# Fitting a nanobody to a zinc ribbon domain-containing protein

Oily side chains benefit from being covered, while charges, amides and exposed backbone need new partners when they lose their water. This site, on a zinc ribbon domain-containing protein from the Bacteroidota/Chlorobiota group, mixes both kinds of chemistry across helices, strands and loops, and a nanobody has to accommodate them together.

The target sequence: MEDFKLIALKCPSCDSGLVVEVNDNVVYCSSCGNGYEIIDDNLVPIEINFAKPIVQGQGELIYKPFWLMNTYVNIISRNSSGGWISNLFGSPNKTEGNVLFYVPAFWMTIDSVKNLGGTFTLRNPVASPQKYNVKMTGFNFTKVDAKKIAEFIFLSIEAEKSDTLKDIKYDMKVQSMQILGVPFYKQPNGKLRDAVLGIEII

The starting nanobody: EVQLVESGGGQVETGGSLRLSCQASGSISDIYSMAWFRQRPGKEREFVATIYRIDGGTTYGSSVKGRFTISRDNAKSTVYLQMNSLKPEDTAVYYCYARTVSGESWGQGTQVTVSS

In silico complex, binder last:
């Protein structure tokens, strides 16, 4: 369906104007810190929080969105010993449990998704995300897109034991999703480096 | 629940070294990461270093990078902070911190005083 409606959007909480690009499906109010999905021209609340910058870097500090997906993972079968994901369940003997996936919601190379998303997911480094009044742009990376990328991250982590990738059977049930704004340094060389773990991406 | 006990604080001269220890007890299998924070007189608590359980990766605050090293001994459920090339501005109460499945745990702190 093609739809060129111009939507005059105001924040339902504080009545401030919202900056929305034509294809955005998530928007953030920098005045009050509330976030919204745009569903059928309605603003549906979604939780948005921000990570604190920890590591030092060069360049302007900017915020980029991640889908933060609390997901129940059940590993049904595989032909070899477990991968790294089982350790996130609290014991290498467990075959199911909750995993908090960190899914970048902006464009990057597939290798950068594996490195950035995979490492953040394995380490779960953001302990106390907070509300901030910072600028972060809206985006059009959907919840369906995010689930696909979360599966890719899961398989990438397990593929460090390469013999498990083709024969693993699993189920992933998303239990909740929110947006995490992650601080990055916009470096002079044009590359981004996150301010939480220090990972460089294009 | 996780309990954290720091030790190894004390007084040392500028340029000296000190090693802090933090022993974890209780539900230690629930720990994702252990870290050190510090609070200088009149200042807010600030990040020093973290070590992650799953891969042993580390992250350091900018003021201590290159001088401090976080490490662990899993057999003793203990995390260490080796502090080298100490400066008067490193004088602070150092707190051990653990992030767990159910939340956060803090130690009671240990004083480090670096004299001129």
């Amino acid at each position: 369906m093609e739809d060129f409606k111009l939507i005059a959007l105001k924040c339902p909480s504080c009545d401030s104007g919202l900056v929305v690009e034509v294809n955005d499906n998530v928007v953030y109010c920098s005045s009050c810190g509330n976030g919204y999905e745009i569903i059928d021209d309605n603003l549906v609340p979604i939780e948005i929080n921000f990570a604190k910058p920890i590591v030092q870097g060069q360049g302007e500090l900017i915020y980029k969105p991640f889908w933060l997906m609390n997901t129940y993972v059940n590993i049904i079968s595989r032909n070899s010993s477990g991968g790294w994901i089982s350790n996130l369940f609290g014991s290498p003997n467990k075959t199911e449990g909750n995993v908090l996936f960190y899914v970048p919601a902006f464009w990057m190379t597939i290798d950068s998704v594996k490195n950035l998303g995979g490492t953040f997911t394995l380490r779960n480094p953001v302990a106390s995300p907070q509300k901030y009044n910072v600028k972060m742009t809206g985006f059009n990376f959907t919840k369906v897109d995010a689930k696909k990328i979360a599966e890719f991250i899961f398989l990438s982590i397990e593929a460090e034991k390469s013999d498990t990738l083709k024969d693993i059977k699993y189920d992933m049930k998303v239990q909740s999703m929110q947006i995490l704004g992650v601080p990055f340094y916009k470096q002079p060389n044009g590359k981004l480096r996150d301010a939480v773990l220090g990972i460089e991406i294009i | 629940e996780v309990q954290l006990v720091e030790s190894g604080g004390g007084q040392v001269e500028t340029g000296g070294s000190l090693r802090l220890s933090c022993q974890a007890s209780g539900s230690i299998s629930d720990i994702y990461s252990m870290a050190w924070f510090r609070q200088r007189p009149g200042k807010e608590r600030e990040f020093v270093a973290t070590i992650y359980r799953i891969d042993g990766g580390t992250t350091y605050g900018s003021s201590v990078k290159g001088r401090f090293t976080i490490s662990r001994d899993n057999a003793k459920s203990t995390v260490y902070l080796q502090m080298n090339s100490l400066k008067p501005e490193d004088t602070a109460v150092y707190y051990c911190y653990a992030r767990t499945v159910s939340g956060e745990s803090w130690g009671q702190g240990t004083q480090v005083t670096v004299s001129s």

All structures and outcomes here are computed, not measured, and real binding may differ. Numbering runs sequentially along each chain, with no antibody scheme. Substitutions are always in the binder, within its three recognition loops, CDR1 to CDR3.

## Y32G/G57R/R99K

Due to Y32G/G57R/R99K, the predicted interaction is severely undermined. In the starting binder, Tyr32 and Gly57 only graze the target, while Arg99 hydrogen-bonds to target Asn124 and rests against Ala127. The mutant cannot be placed reliably, so its contacts offer no explanation.

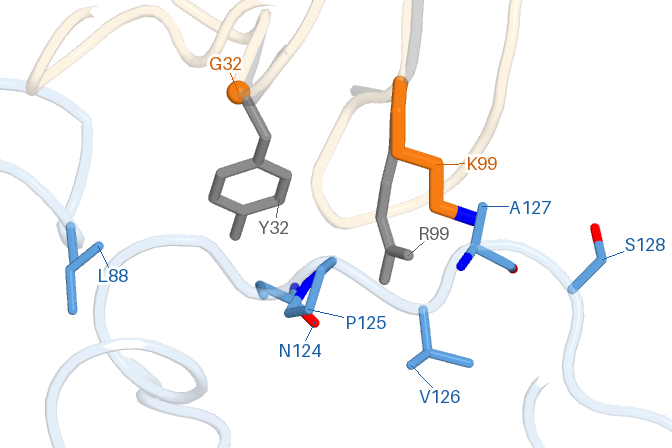
R99K and Y32G laid onto the earlier pose near target Leu88, Asn124 and Ala127, with old side chains gray, new ones orange and target residues blue. In every panel, a dashed line is a polar contact in that particular model; a bond that most other predictions lack is treated as absent in the text.

## I54L/E104L

Mutant I54L/E104L shows a loss in computed affinity against the starting design. Binder Leu54 keeps isoleucine's contacts with target Asn87, Leu88 and Leu122 but loses Trp84, which binder Asp55 picks up. Leu104 cannot make glutamate's hydrogen bond to target Ser128. Either loss could matter, and neither substitution is kept.

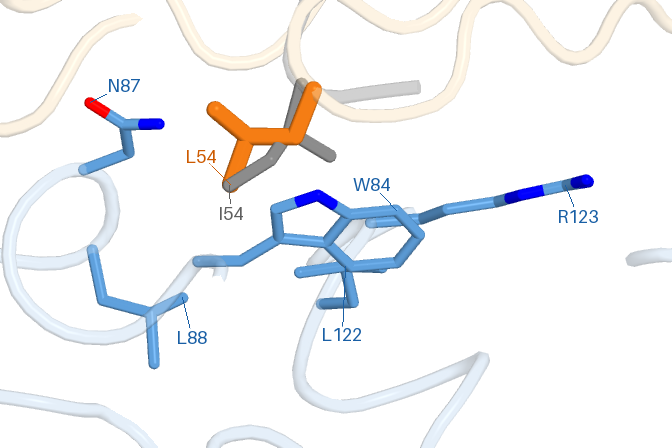
I54L beside target Trp84, Asn87, Leu88 and Leu122.

## Y32L/I54W

Consider Y32L/I54W, which is predicted to worsen binding. Binder Leu32 settles against target Asn124, and Trp54 keeps isoleucine's partners while adding a hydrogen bond to the backbone of target Leu122. Although binder Arg99 leaves target Ala127, the contacts mostly look richer and do not readily explain the setback.

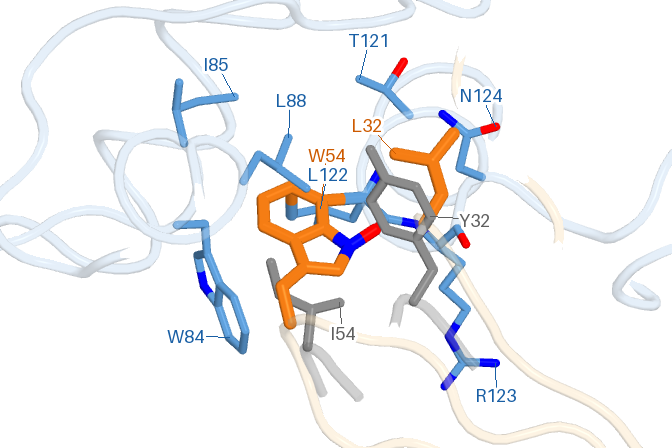
I54W and Y32L among target Trp84, Leu88, Leu122 and Asn124.

## I54T/G57Y

According to the prediction, the I54T/G57Y mutant binds far worse than the starting design. No dependable pose emerges. Threonine may cover target Trp84, Leu88 and Leu122 less well than the oilier isoleucine, or tyrosine may crowd target Arg123.

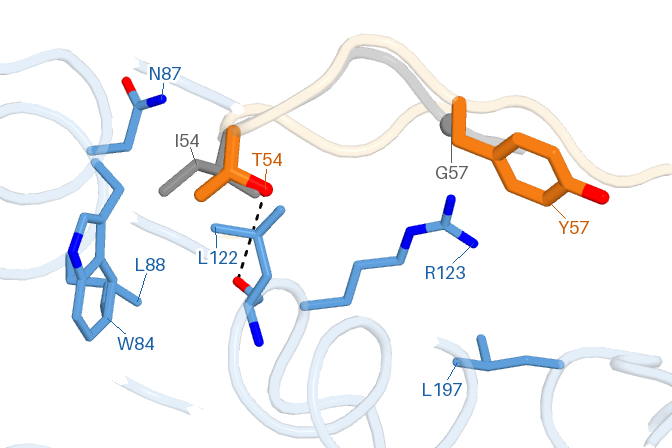
I54T and G57Y near target Trp84, Leu122 and Arg123.

## Y32S/Y52D/G57S

The Y32S/Y52D/G57S mutant's affinity is estimated to be far lower than that of the starting design. Binder Tyr52 ordinarily lies against target Arg123, Pro125 and Leu197. A short, charged aspartate plausibly suits that partly greasy patch poorly, but the mutant's placement is uncertain and the serines may contribute.

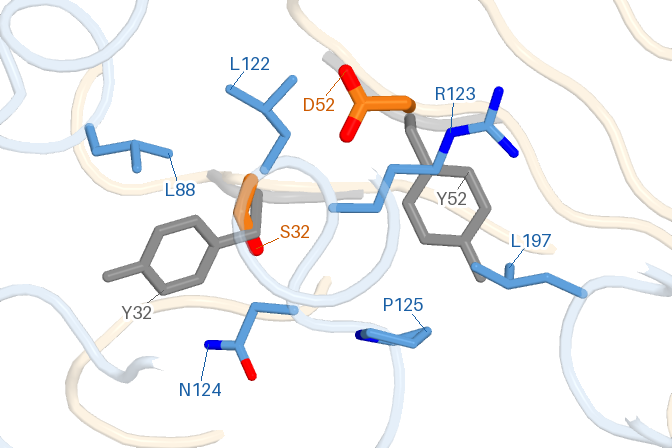
Y52D and Y32S superimposed on the earlier pose, with target Arg123, Asn124, Pro125 and Leu197.

## D55I/G57L

When D55I/G57L is introduced, the modelled complex is much weaker. Binder Asp55 forms a salt bridge with target Arg123, and uncharged isoleucine cannot replace it. That is a likely cost, though without a trustworthy pose the part played by Leu57 is unknown. The starting nanobody remains the best design so far.

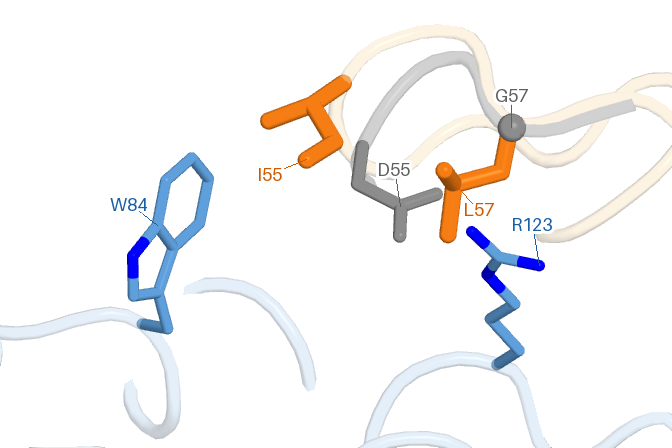
D55I and G57L laid onto the earlier pose beside target Trp84 and Arg123.

## Y52F/R99K

Due to Y52F/R99K, the predicted interaction is reinforced. Binder Phe52 covers target Arg123, Pro125 and Leu197 as tyrosine does, suggesting that the hydroxyl is dispensable. Binder Lys99 hydrogen-bonds to the backbone of target Asn124 and lies along Pro125, Val126 and Ala127, more of that loop than arginine reaches. Either substitution may be helping, and both enter the best design so far.

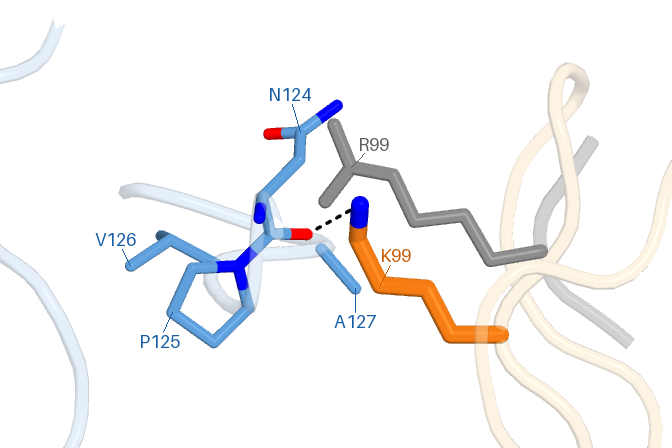
R99K alongside target Asn124, Pro125, Val126 and Ala127.

## Y32Q/G57V

Mutant Y32Q/G57V shows a large gain in computed affinity over the best design so far. Where tyrosine only brushes the target, binder Gln32 presses against Asn124 and hydrogen-bonds to it, a natural role for an amide that can both donate and accept. Val57 adds packing against target Arg123.

The nanobody also repositions. Its Ser29 meets target Gly90, its Phe37 meets Ala127, and its Glu44 forms a salt bridge with Lys52, while its Lys99 gives up some loop contacts. The gain may reflect this whole rearrangement. Both substitutions are carried forward.

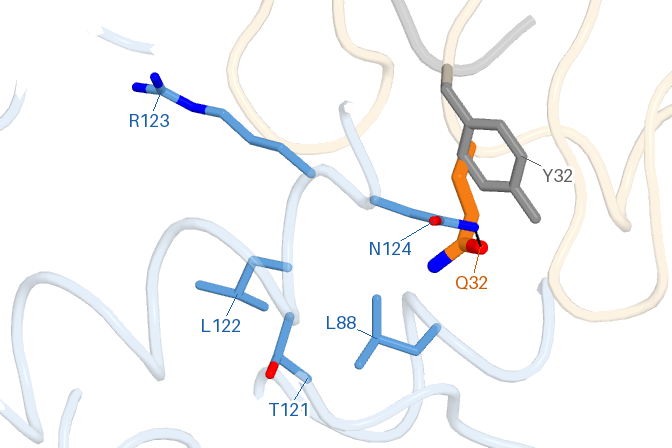
Y32Q near target Leu88, Arg123 and Asn124.

## Q32Y/K99H

Consider Q32Y/K99H, which is expected to worsen binding sharply. Binder Tyr32 still touches target Asn124 but lacks glutamine's hydrogen bond. His99 contacts more of the target loop than lysine does, yet the nanobody moves, losing target Gly90 and the salt bridge to Lys52. Local gains seem not to repay these wider losses, and the mutant is dropped.

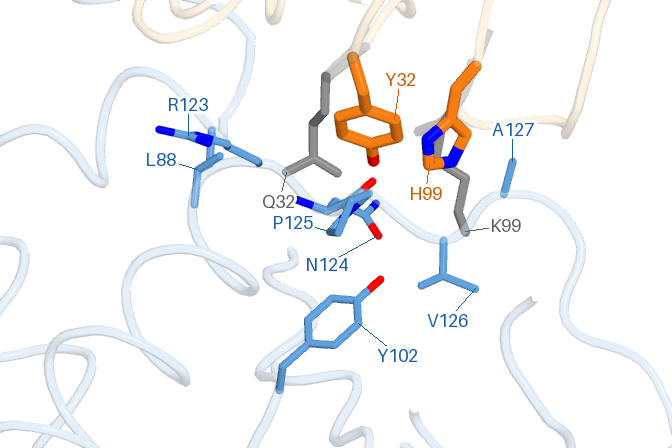
K99H and Q32Y around the target loop from Asn124 to Ala127.

## S29N/V57G/T59I

According to the prediction, the S29N/V57G/T59I mutant binds better than the best design so far. Binder Thr59 hardly reaches the target, whereas Ile59 nestles against target Val55 and Leu197, hydrocarbon against hydrocarbon. Asn29 keeps the contact with target Gly90, and restoring Gly57 gives up most of valine's contact with Arg123. Elsewhere, binder Gln32 gains target Leu88. The new hydrophobic packing may help, but the three substitutions are untested separately. All are kept.

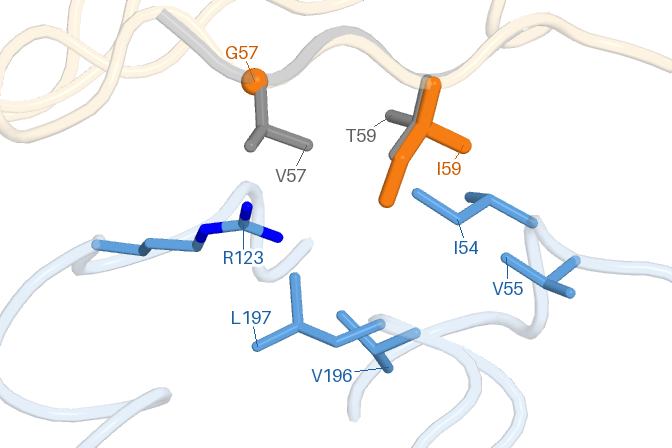
T59I and V57G with target Val55, Arg123 and Leu197.

## F52L/T100L/V101L

The F52L/T100L/V101L mutant's affinity is estimated to be far lower than that of the best design so far. It alters three engaged binder residues: Phe52 against target Pro125 and its neighbours, Thr100 with a backbone hydrogen bond to target Asn124, and Val101 on the target strand from Asn98 to Leu100. Leucine may have an unsuitable shape at any of them, but there is no reliable pose to say where.

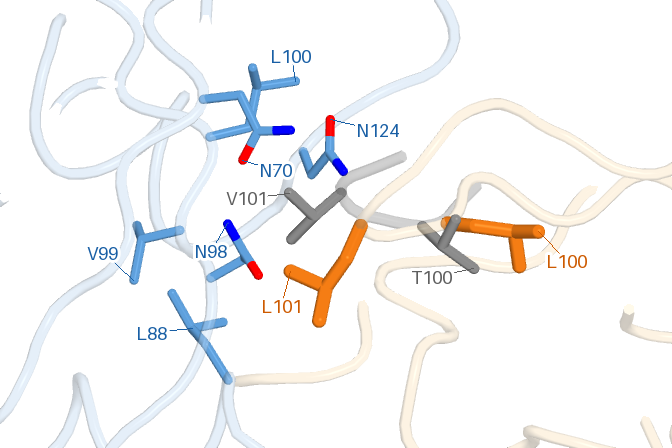
V101L and T100L overlaid on the earlier pose near target Asn98, Val99, Leu100 and Asn124.

## Q32Y/I59T

When Q32Y/I59T is introduced, the predicted complex is much weaker. Binder Tyr32 loses glutamine's hydrogen bond to target Asn124 and its packing against Leu88, while Thr59 holds target Leu197 but not Val55. The nanobody shifts, and its Ser33 also lets go of Asn124. This second setback involving Q32Y suggests that glutamine matters, although neither mutant isolates it.

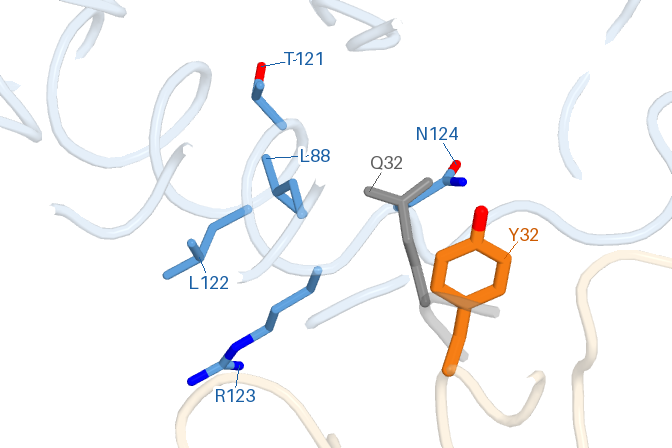
Q32Y beside target Leu88 and Asn124.

## F52Y/I59F

Due to F52Y/I59F, the modelled interaction is undermined. Both new side chains keep their predecessors' target partners, so the local contacts do not explain the result. Farther away, binder Glu44 loses its salt bridge with target Lys52, perhaps because the added bulk changes how the nanobody sits. Phe52 and Ile59 stay.

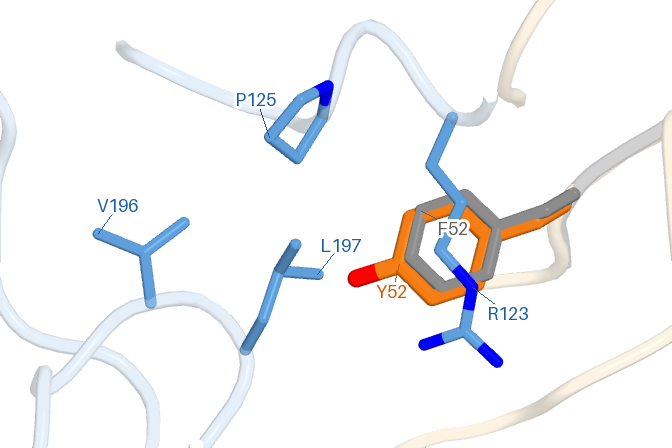
F52Y against target Arg123, Pro125 and Leu197.

## S33G/G57P

Mutant S33G/G57P shows a large loss in predicted affinity. Binder Ser33 hydrogen-bonds to the backbone of target Asn124, and glycine has no hydroxyl to offer. At position 57, proline restricts a backbone that glycine leaves free, which could distort CDR2. Both ideas are tentative, since the mutant finds no convincing pose.

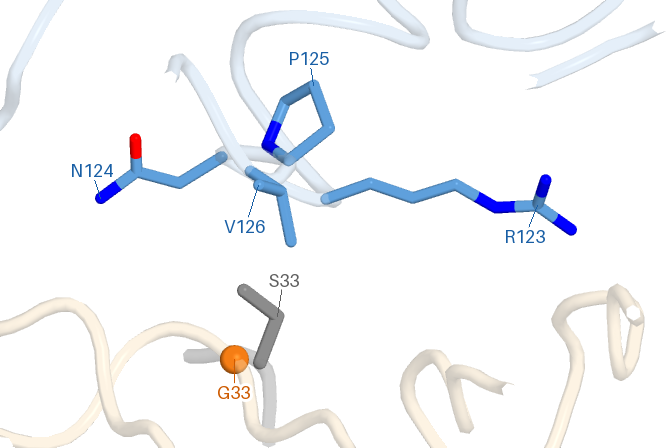
S33G superimposed on the earlier pose beside target Asn124 and Pro125.

## S33I/Y97N

Consider S33I/Y97N, which is predicted to worsen binding greatly. Binder Ile33 trades serine's hydrogen bond for packing against target Pro125, and Asn97 makes no lasting contact where tyrosine covers target Val126. The nanobody moves, and its Gln32 no longer rests against target Leu88 and Asn124. The swaps appear to unsettle their neighbours too, and neither is kept.

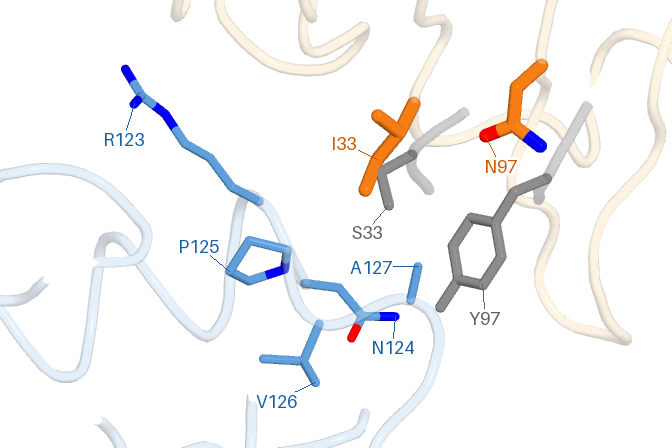
S33I and Y97N near target Asn124, Pro125 and Val126.

## Y97W/K99P

According to the prediction, the Y97W/K99P mutant binds worse than the best design so far. In that design, binder Lys99 hydrogen-bonds to target Tyr102, Asn124 and the Pro125 backbone. Proline has no donor and merely skims target Ala127. Binder Trp97 meets the target's Ile54 instead of Val126, and in the altered pose binder Gln32 loses its hydrogen bond to Asn124. The lost polar contacts probably contribute, and the mutant is discarded.

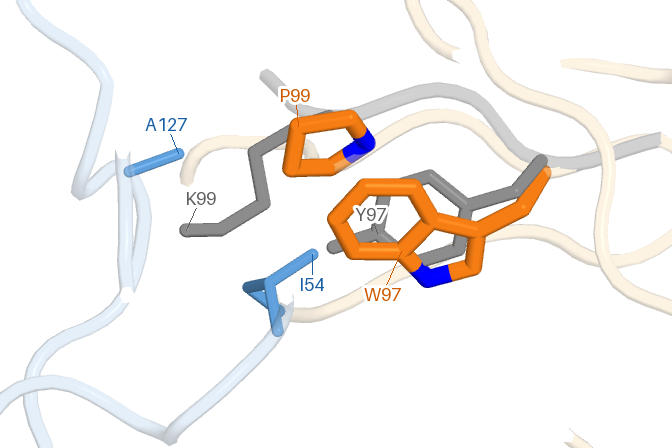
K99P and Y97W near target Ile54 and Ala127, with the old binder laid onto the new pose.

## S29N/Y32Q/Y52F/T59I/R99K

The best design overall emerges from the S29N/V57G/T59I mutant and carries these five substitutions, with position 57 back at glycine. It is predicted to bind far better than the start, and its interface is modelled with confidence.

Its sequence: EVQLVESGGGQVETGGSLRLSCQASGSINDIQSMAWFRQRPGKEREFVATIFRIDGGTIYGSSVKGRFTISRDNAKSTVYLQMNSLKPEDTAVYYCYAKTVSGESWGQGTQVTVSS

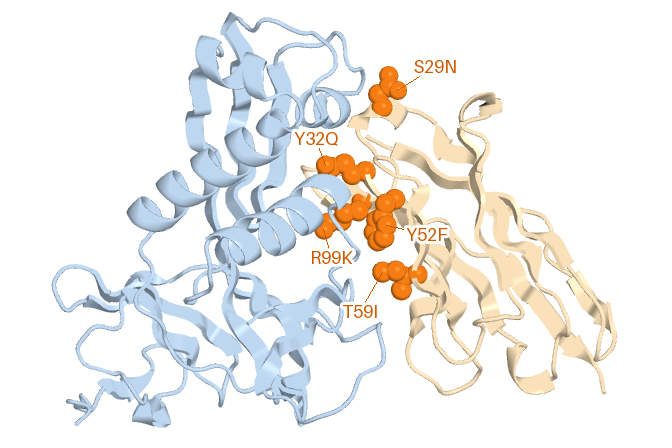
The whole final complex, with the target pale blue, the binder pale orange and side chains that differ from the start as orange spheres.

## What this target wants

The predictions favor hydrogen-bonding partners around target Asn124: binder Gln32, Ser33 and Lys99, together with the backbone of Thr100.

Around that polar centre, they favor well-fitted hydrophobic side chains. Binder Phe52 covers target Arg123, Pro125 and Leu197, binder Ile54 meets Trp84 and Leu122, and binder Ile59 spans Val55 and Leu197. The binder's Phe37 and Tyr97 cover target Val126, and its Val101 lies on the strand from Asn98 to Leu100. Acidic binder residues complete the interface, Asp55 pairing with target Arg123 and Glu44 with target Lys52.

The predictions disfavor mutants that remove Asn124's partners, the ring at binder position 52 or the charge at 55, as well as those with larger aromatics at 54 or 59. Position 57 accepts glycine or valine, while the other residues tried there appear only in poor performers. Because every mutant combines substitutions, these preferences are inferences, but they point toward preserving the polar network and adding hydrophobic surface only where it fits.